# Shaping a minibinder against the transposase RayT

A tryptophan on one of the target's helices sat at the center of the modelled binding site. The target was the REP element-mobilizing transposase RayT, and the binder was an 84-residue minibinder. All structures and outcomes here were computed, with none measured in an experiment.

Target sequence: MSYTRLMYHIVFRTKRSIPALSVEHETSFYSYVWGIIKNKKSVLYRIGGMPDHVHILIDLHPSLSLSDFIREMKTATNGWLKDHHQEFPLFIGWGDGYAAFSYSLSEKDAIINYIINQKEHHKTVSFAEEYRQFIVANGCEVDERFFLND

Starting binder: QNYGDERLTPAERRDISDRIDELREILAEEKDPDVRKTIRQIIEELEEIKRKGRGPQYYKDVMEFVLQLLPPSIAKRLLDFLRQ

Modelled complex:
């Protein structure tokens, strides 16, 4: 019997930060993402965000590569959002890239609360500032040539 | 993988069954296809928790998340029905 906990906080934005993920309809989009994650034998802890970006906290199944998982999720949600154009008329695609970092189980509740509080957080903090801080806090350097430049 | 592999108590199993029953009643009344799909997804997950014994913490985490996916009127009905 094997035991895993592969917890990832994943963040990516709509193309050009267009506010395409309407708050009125975001819960149907989040339900669709939940279905993708379940079909990949993984666990969704929390999804949230703003009209221009999404935060996802998961426990990834050990048989899946993180990069393939994120690419496939972005592809499936891209198609779903375009098929739901009446609810999401501003959606033209996702921005290039993503940020994703692993965390211990002891950090789960803090990350969930951060995701819950996204609408309040972004009253005073832009996504660009949040994304930069997220990347730098996890020990990565931001390459300004490619930072949010789609 | 699961949250600690704890067995559900009989009271916890009854609570899950009660939430499933209420969700099936709500589903019978609901006309919005996206809301209906979400309700079926929640029911399926709750049935899986009972079947696989994913433990009481996983059940709590799932319930906290899924109540936020439902329209407020439906979430309130589910909570009010189960607070008796």
């Amino acid at each position: 019997m094997s035991y895993t906990r592969l917890m990832y906080h994943i963040v990516f934005r709509t193309k050009r930060s267009i506010p395409a993920l309407s708050v009125e309809h975001e819960t149907s989009f989040y339900s669709y993402v939940w279905g993708i994650i379940k079909n990949k034998k993984s666990v969704l802890y929390r999804i949230g965000g703003m009209p221009d970006h999404v935060h996802i906290l998961i426990d990834l199944h050990p048989s899946l590569s993180l990069s393939d998982f994120i690419r496939e999720m972005k592809t499936a949600t891209n198609g779903w959002l375009k098929d739901h154009h009446q609810e999401f008329p501003l959606f033209i695609g996702w921005g290039d890239g993503y940020a994703a970092f692993s965390y211990s189980l002891s950090e789960k509740d803090a990350i969930i609360n951060y995701i819950i509080n996204q609408k309040e957080h972004h009253k005073t903090v832009s996504f660009a500032e949040e994304y930069r801080q997220f990347i730098v806090a996890n020990g990565c350097e931001v390459d300004e040539r490619f930072f949010l430049n789609d | 993988q699961n949250y600690g592999d704890e067995r559900l108590t009989p009271a916890e199993r009854r609570d899950i069954s009660d939430r499933i029953d209420e969700l099936r009643e709500i589903l019978a009344e609901e006309k919005d296809p996206d809301v209906r799909k979400t309700i079926r997804q929640i029911i399926e997950e709750l049935e899986e928790i009972k079947r696989k014994g994913r433990g009481p913490q996983y059940y709590k985490d799932v319930m906290e998340f899924v109540l936020q996916l439902l329209p407020p009127s439906i979430a309130k009905r589910l909570l009010d029905f189960l607070r008796q």

That tryptophan, target W34, lay against Q41, I42 and E45 from binder helix 2 and F65, V66 and L69 from binder helix 3. Below, target residues are always labelled as such, and all others belong to the binder. Each round began from the best design so far, and its substitutions were carried forward only where stated.

## Round 1: E44->W + L69->Y

E44->W + L69->Y made the binder's predicted binding far worse. L69 had rested against target Y30 and W34, whereas E44 had no lasting target contact. The variant could not be placed reliably. A larger, more polar tyrosine may fit poorly against those rings, although its effect was not isolated.

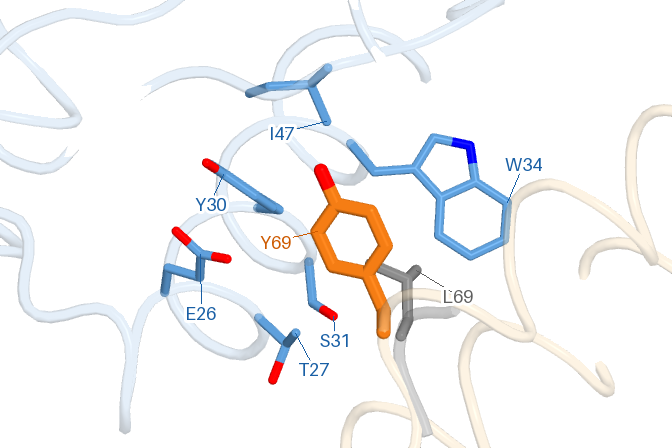
L69->Y laid onto the earlier pose near target Y30, S31 and W34, with the old side chain gray, the new one orange and target residues blue. Throughout, dashed lines are the polar contacts of just the one model drawn; only those that persist from model to model count as bonds in the text.

## Round 2: Q1->L + E45->A + E48->D

With Q1->L + E45->A + E48->D, the binder was predicted to grip far less well. E45 had lain against target W34 and formed a salt bridge with target K38, while Q1 and E48 only grazed the target. No dependable pose emerged. Alanine lacks both the reach and the charge of glutamate, a plausible cause.

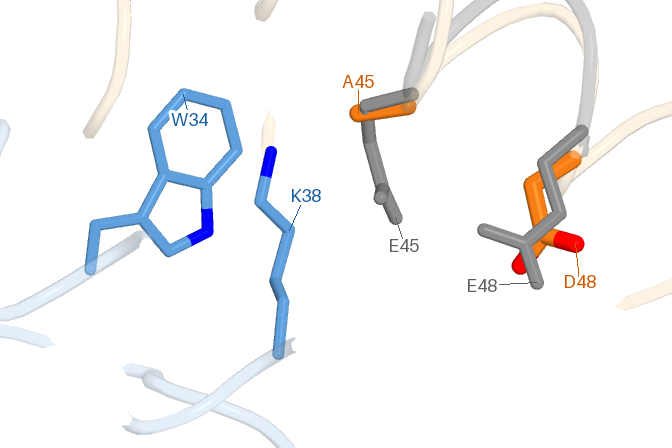
E45->A and E48->D beside target W34 and K38.

## Round 3: Y3->F + E45->Q + D61->S

Computed binding after Y3->F + E45->Q + D61->S was far worse than that of the best design so far. Y3 had been peripheral, but E45 and D61 had paired with target K38 and K108, respectively. Neutralizing both acids may explain why the variant found no convincing position.

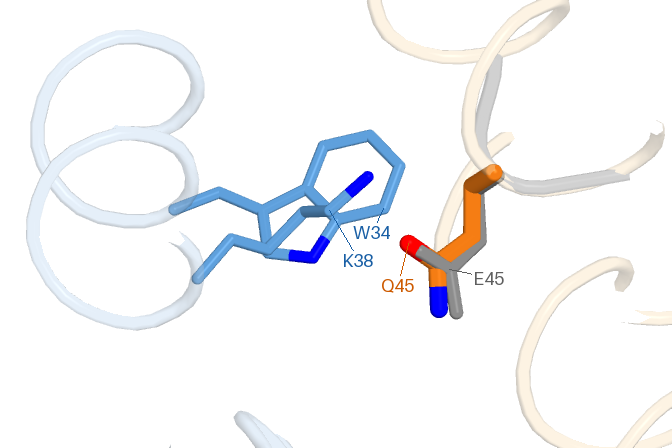
E45->Q laid onto the earlier pose beside target W34 and K38.

## Round 4: F65->I + S73->A

F65->I + S73->A was predicted to strengthen binding greatly, and both substitutions were carried forward. I65 kept phenylalanine's contacts with target W34 and L44 but met target Y45 in place of target I47. Nearby, L69 gained contact with target S31, and V66 eased away from target W34.

Position 73, in helix 4, had no steady target contact before or after. A better fit of the compact, branched isoleucine is therefore the likelier explanation, though neither change was tested alone.

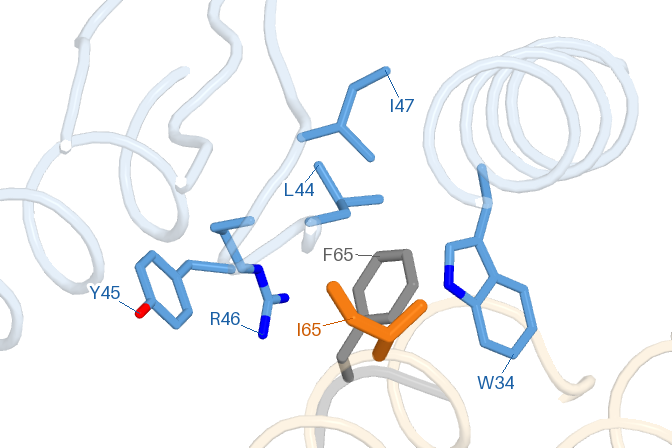
F65->I among target W34, L44, Y45 and I47.

## Round 5: Y3->V + E45->D + E64->Q

For Y3->V + E45->D + E64->Q, the result was a large loss in predicted binding. D45 retained the packing and the salt bridge to target K38, and positions 3 and 64 made marginal contacts at most. The shorter aspartate might hold that bridge less comfortably, but the contacts did not explain so large a drop.

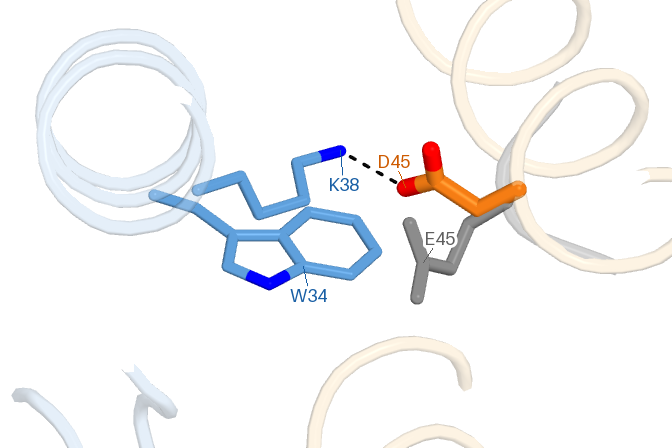
E45->D beside target W34 and K38.

## Round 6: T9->S + Q68->A

With T9->S + Q68->A, the modelled binder greatly underperformed the best design so far. Q68, in helix 3, had hydrogen-bonded to target R46 and the backbone of target I47, whereas alanine merely brushed target R46. Loop position 9 stayed off the interface. The lost bonds may have mattered in this particular design, but the paired change left that unproven.

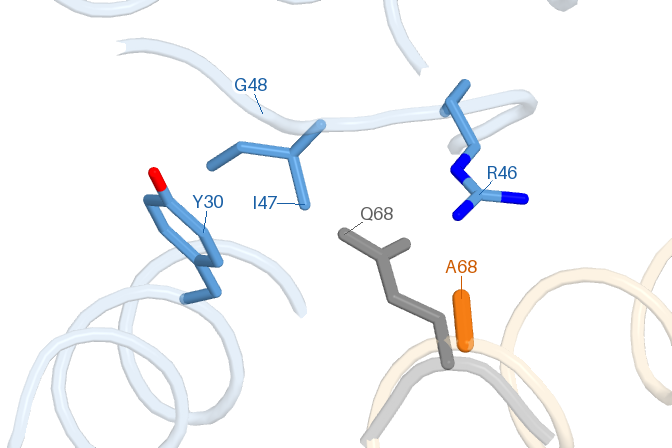
Q68->A near target Y30, R46 and I47.

## Round 7: K37->G + I39->L + V66->A

K37->G + I39->L + V66->A made predicted binding worse. Positions 37 and 39 had no steady target contact, and alanine gave up V66's faint touch on target W34. The cost may have been indirect, since glycine tends to destabilize helices and the other changes could alter the binder's own packing.

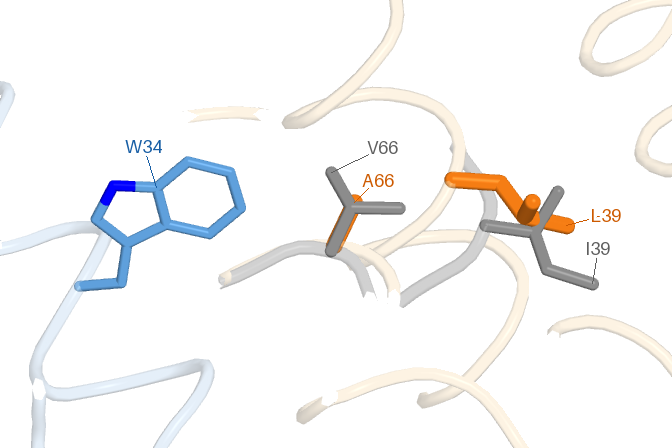
V66->A and I39->L with target W34.

## Round 8: Q41->E + D61->N

With Q41->E + D61->N, the binder's modelled grip weakened. E41 still hydrogen-bonded to target S31 but no longer leaned on target W34. N61 stayed against target Y45 and traded the salt bridge with target K108 for a hydrogen bond to the backbone of target L44. That bond, and new packing of Y3 against target R5, apparently did not cover the losses.

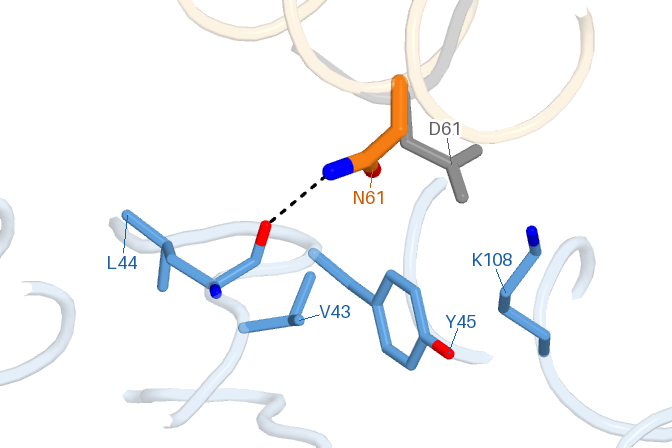
D61->N near target L44, Y45 and K108.

## Round 9: I65->K + Q68->W

Predicted binding after I65->K + Q68->W fell far below that of the best design so far. No trustworthy pose was found. Lysine would bring a charge among target W34, L44 and Y45, and tryptophan would replace the amide that had bonded to the target strand with a bulky ring. Either could have been disruptive.

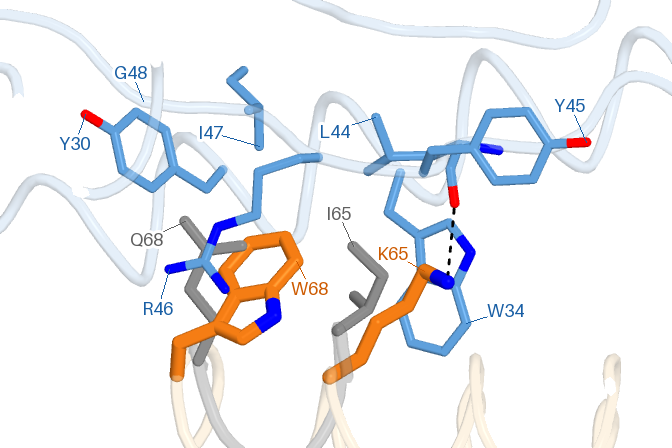
Q68->W and I65->K near target W34, L44, R46 and I47.

## Round 10: K37->F + Q68->W

K37->F + Q68->W was predicted to weaken binding sharply. W68 lay against target R46 without glutamine's hydrogen bonds. F37 reached target S31 and Y32, and D34 gained hydrogen bonds, but Q41 lost its packing against target W34, as did D61 against target Y45. The added bulk may have shifted the binder, so that new contacts came at the expense of established ones.

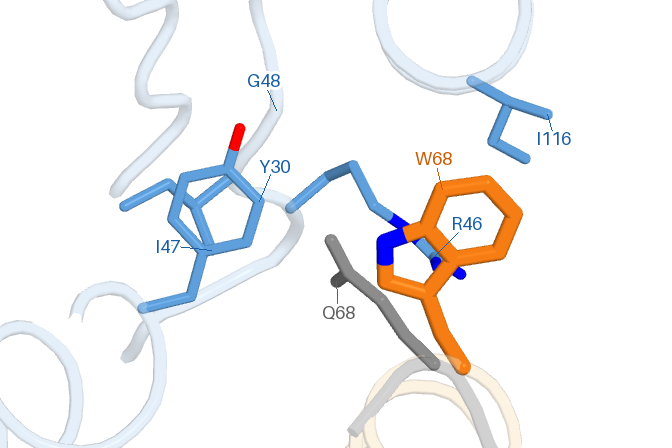
Q68->W near target Y30, R46, I47 and I116.

## Round 11: I65->F + Q68->K

For I65->F + Q68->K, the computed result was a large loss in binding, with the pose left uncertain. Phenylalanine reversed part of round 4, while lysine would put a positive charge near target R46. Poorer packing and repulsion were both plausible contributors.

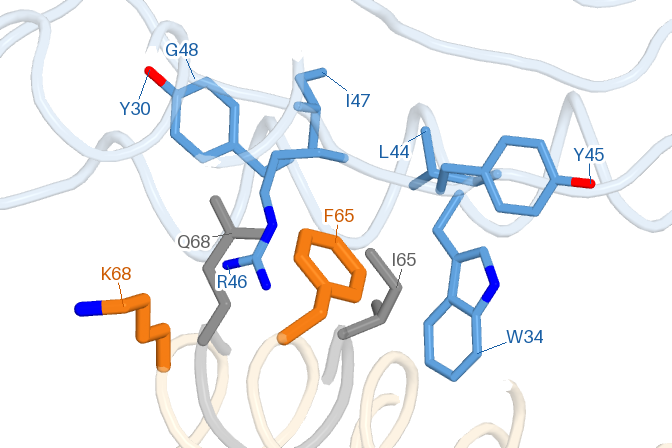
I65->F and Q68->K near target W34, L44, R46 and I47.

## Round 12: Q41->V + E45->Q

The Q41->V + E45->Q binder was predicted to underperform the best design so far by a wide margin. Both new side chains still met target W34, but V41 lost the hydrogen bond to the backbone of target S31, and Q45 lost the salt bridge to target K38. This suggested that helix 2 needed polar partnerships as well as packing.

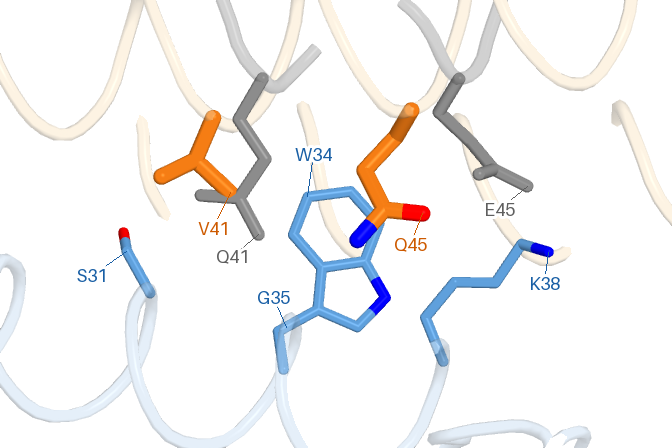
E45->Q and Q41->V beside target S31, W34 and K38.

## Round 13: D15->E + L67->P + I74->T

D15->E + L67->P + I74->T made predicted binding better, and all three were carried forward. These positions, in helices 1, 3 and 4, had no steady target contact before or after. Elsewhere, T38 settled against target S31, and Q41's hydrogen bond moved from that serine's backbone to its side chain. These small shifts did not clearly explain the gain, particularly as proline usually disturbs a helix.

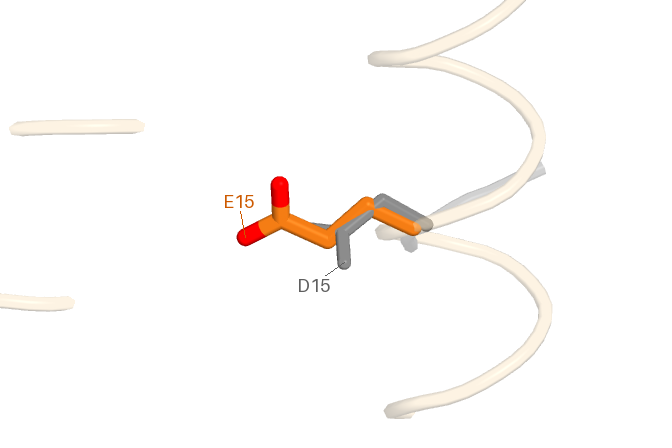
D15->E, with no target residue close enough to be drawn.

## Round 14: Q57->R + L69->R

With Q57->R + L69->R, the binder was expected to grip far more weakly, and its placement was unresolved. L69 had nestled against target Y30, S31 and W34, a largely aromatic surface that probably suits leucine better than a long, charged arginine. Q57 had skimmed target K108, so arginine there might have added repulsion.

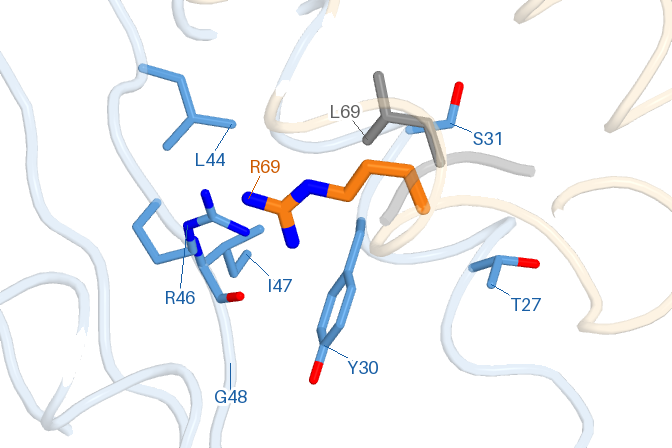
L69->R laid onto the earlier pose near target Y30, S31, L44 and I47.

## Round 15: Q41->R + Q57->N + Y58->L

Modelled binding after Q41->R + Q57->N + Y58->L was worse than that of the best design so far. R41 remained against target W34 but lost the hydrogen bond to target S31. In helix 3, L58 scarcely reached target V43, where tyrosine had packed, and N57 made no lasting contact. The missing bond and thinner packing may both have counted.

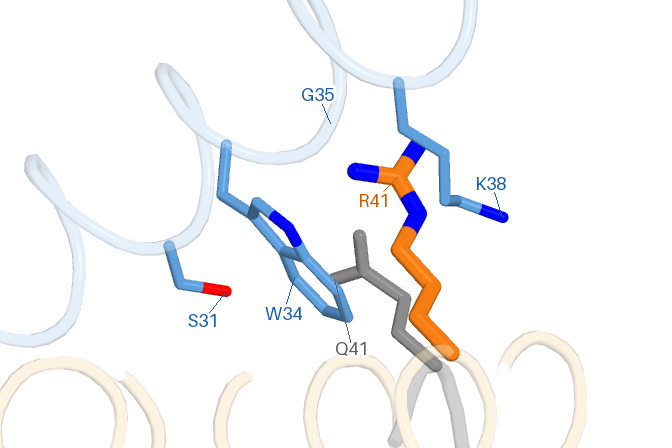
Q41->R beside target S31, W34 and K38.

## Round 16: T38->S + E45->R + V62->I

T38->S + E45->R + V62->I was predicted to weaken binding severely and yielded no reliable pose. T38 had hydrogen-bonded to target S31, and V62 had lightly touched target W34. The clearest suspect was the charge reversal at position 45, which would turn attraction to target K38 into repulsion.

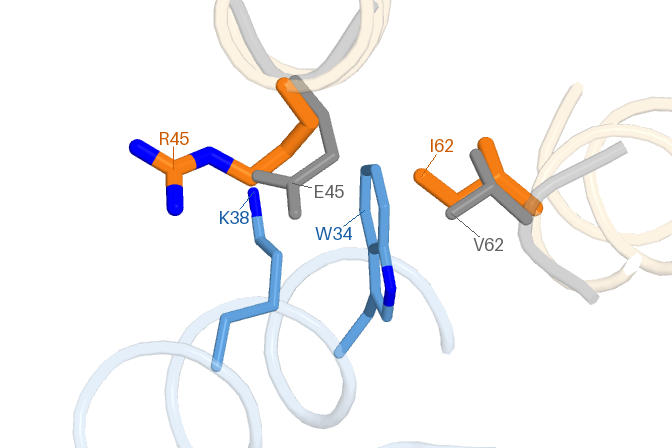
E45->R and V62->I laid onto the earlier pose beside target W34 and K38.

## Round 17: E64->W + L69->F + L70->S

For E64->W + L69->F + L70->S, the prediction was a large loss in binding. F69 kept leucine's partners and added target L44. However, position 64 lost its backbone hydrogen bond to target R46, and loop position 70 lost a faint contact with target T27. The larger rings may have crowded helix 3 against the target, but the contacts singled out no cause.

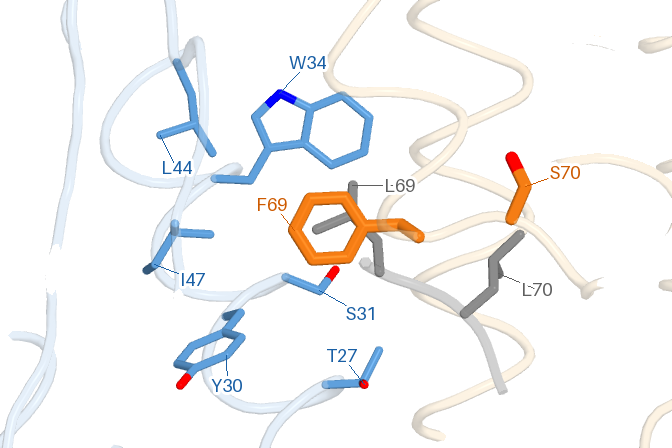
L69->F and L70->S near target T27, Y30, W34 and L44.

## Round 18: T38->L + E45->W

With T38->L + E45->W, the modelled binder fell far short of the best design so far and could not be positioned with confidence. Leucine lacks the hydroxyl that T38 had offered target S31, and tryptophan cannot form a salt bridge with target K38. Both also add bulk that this face of helix 2 may not accommodate.

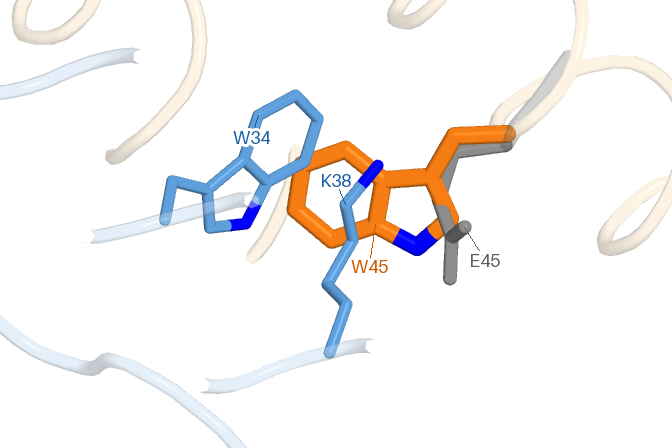
E45->W laid onto the earlier pose beside target W34 and K38.

## Round 19: E25->K + Q68->A

E25->K + Q68->A made predicted binding better, and both were kept. A68 still touched target I47 but gave up the hydrogen bond to its backbone and the packing against target R46. Position 25, in helix 1, stayed off the interface, and Q41's hydrogen bond returned to the backbone of target S31.

The contacts did not explain the gain. Q68->A had accompanied a large predicted loss in round 6, so either its partner substitution or the changes from round 13 presumably made the difference. A substitution's result in one setting need not hold in another.

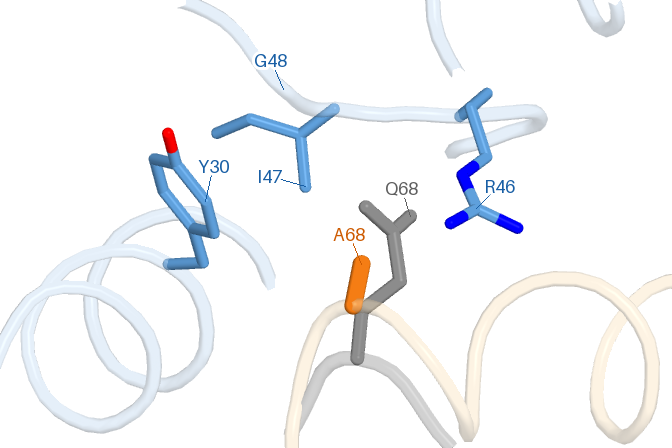
Q68->A near target Y30, R46 and I47.

## The final design

Round 19 gave the best design overall, with a confidently modelled interface and far better predicted binding than the start. It carried D15->E + E25->K + F65->I + L67->P + Q68->A + S73->A + I74->T.

Final binder: QNYGDERLTPAERREISDRIDELRKILAEEKDPDVRKTIRQIIEELEEIKRKGRGPQYYKDVMEIVPALLPPATAKRLLDFLRQ

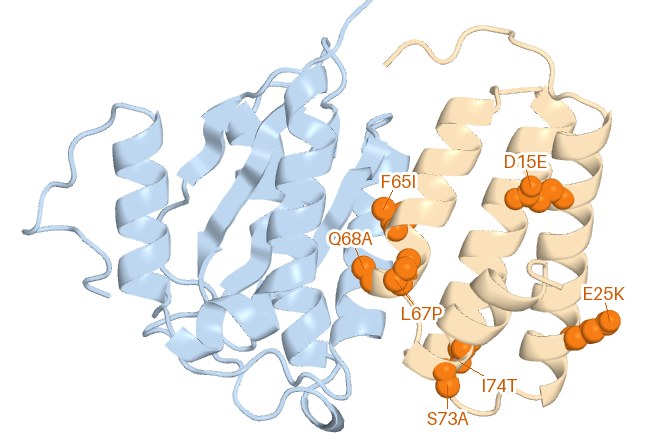
The final complex, with the target pale blue, the binder pale orange and side chains that differ from the start as orange spheres.

## What this target wants from a binder

The predictions favored moderately sized aliphatic side chains around target W34: I42, V62, I65 and L69. I65 also reached target L44 and Y45, and L69 reached target Y30.

Around that core, they favored specific polar partners: glutamate at 45 for target K38, aspartate at 61 for target K108, and T38 and Q41 for hydrogen bonds to target S31. Y58 supplied packing against target V43. Position 68 could hold glutamine or, in the final setting, alanine against target I47.

The predictions argued against replacing E45, even with aspartate, against neutralizing D61, against charged or aromatic residues at 65 and 69, and against tryptophan or lysine at 68. Because every round combined substitutions, each of these preferences remains an inference.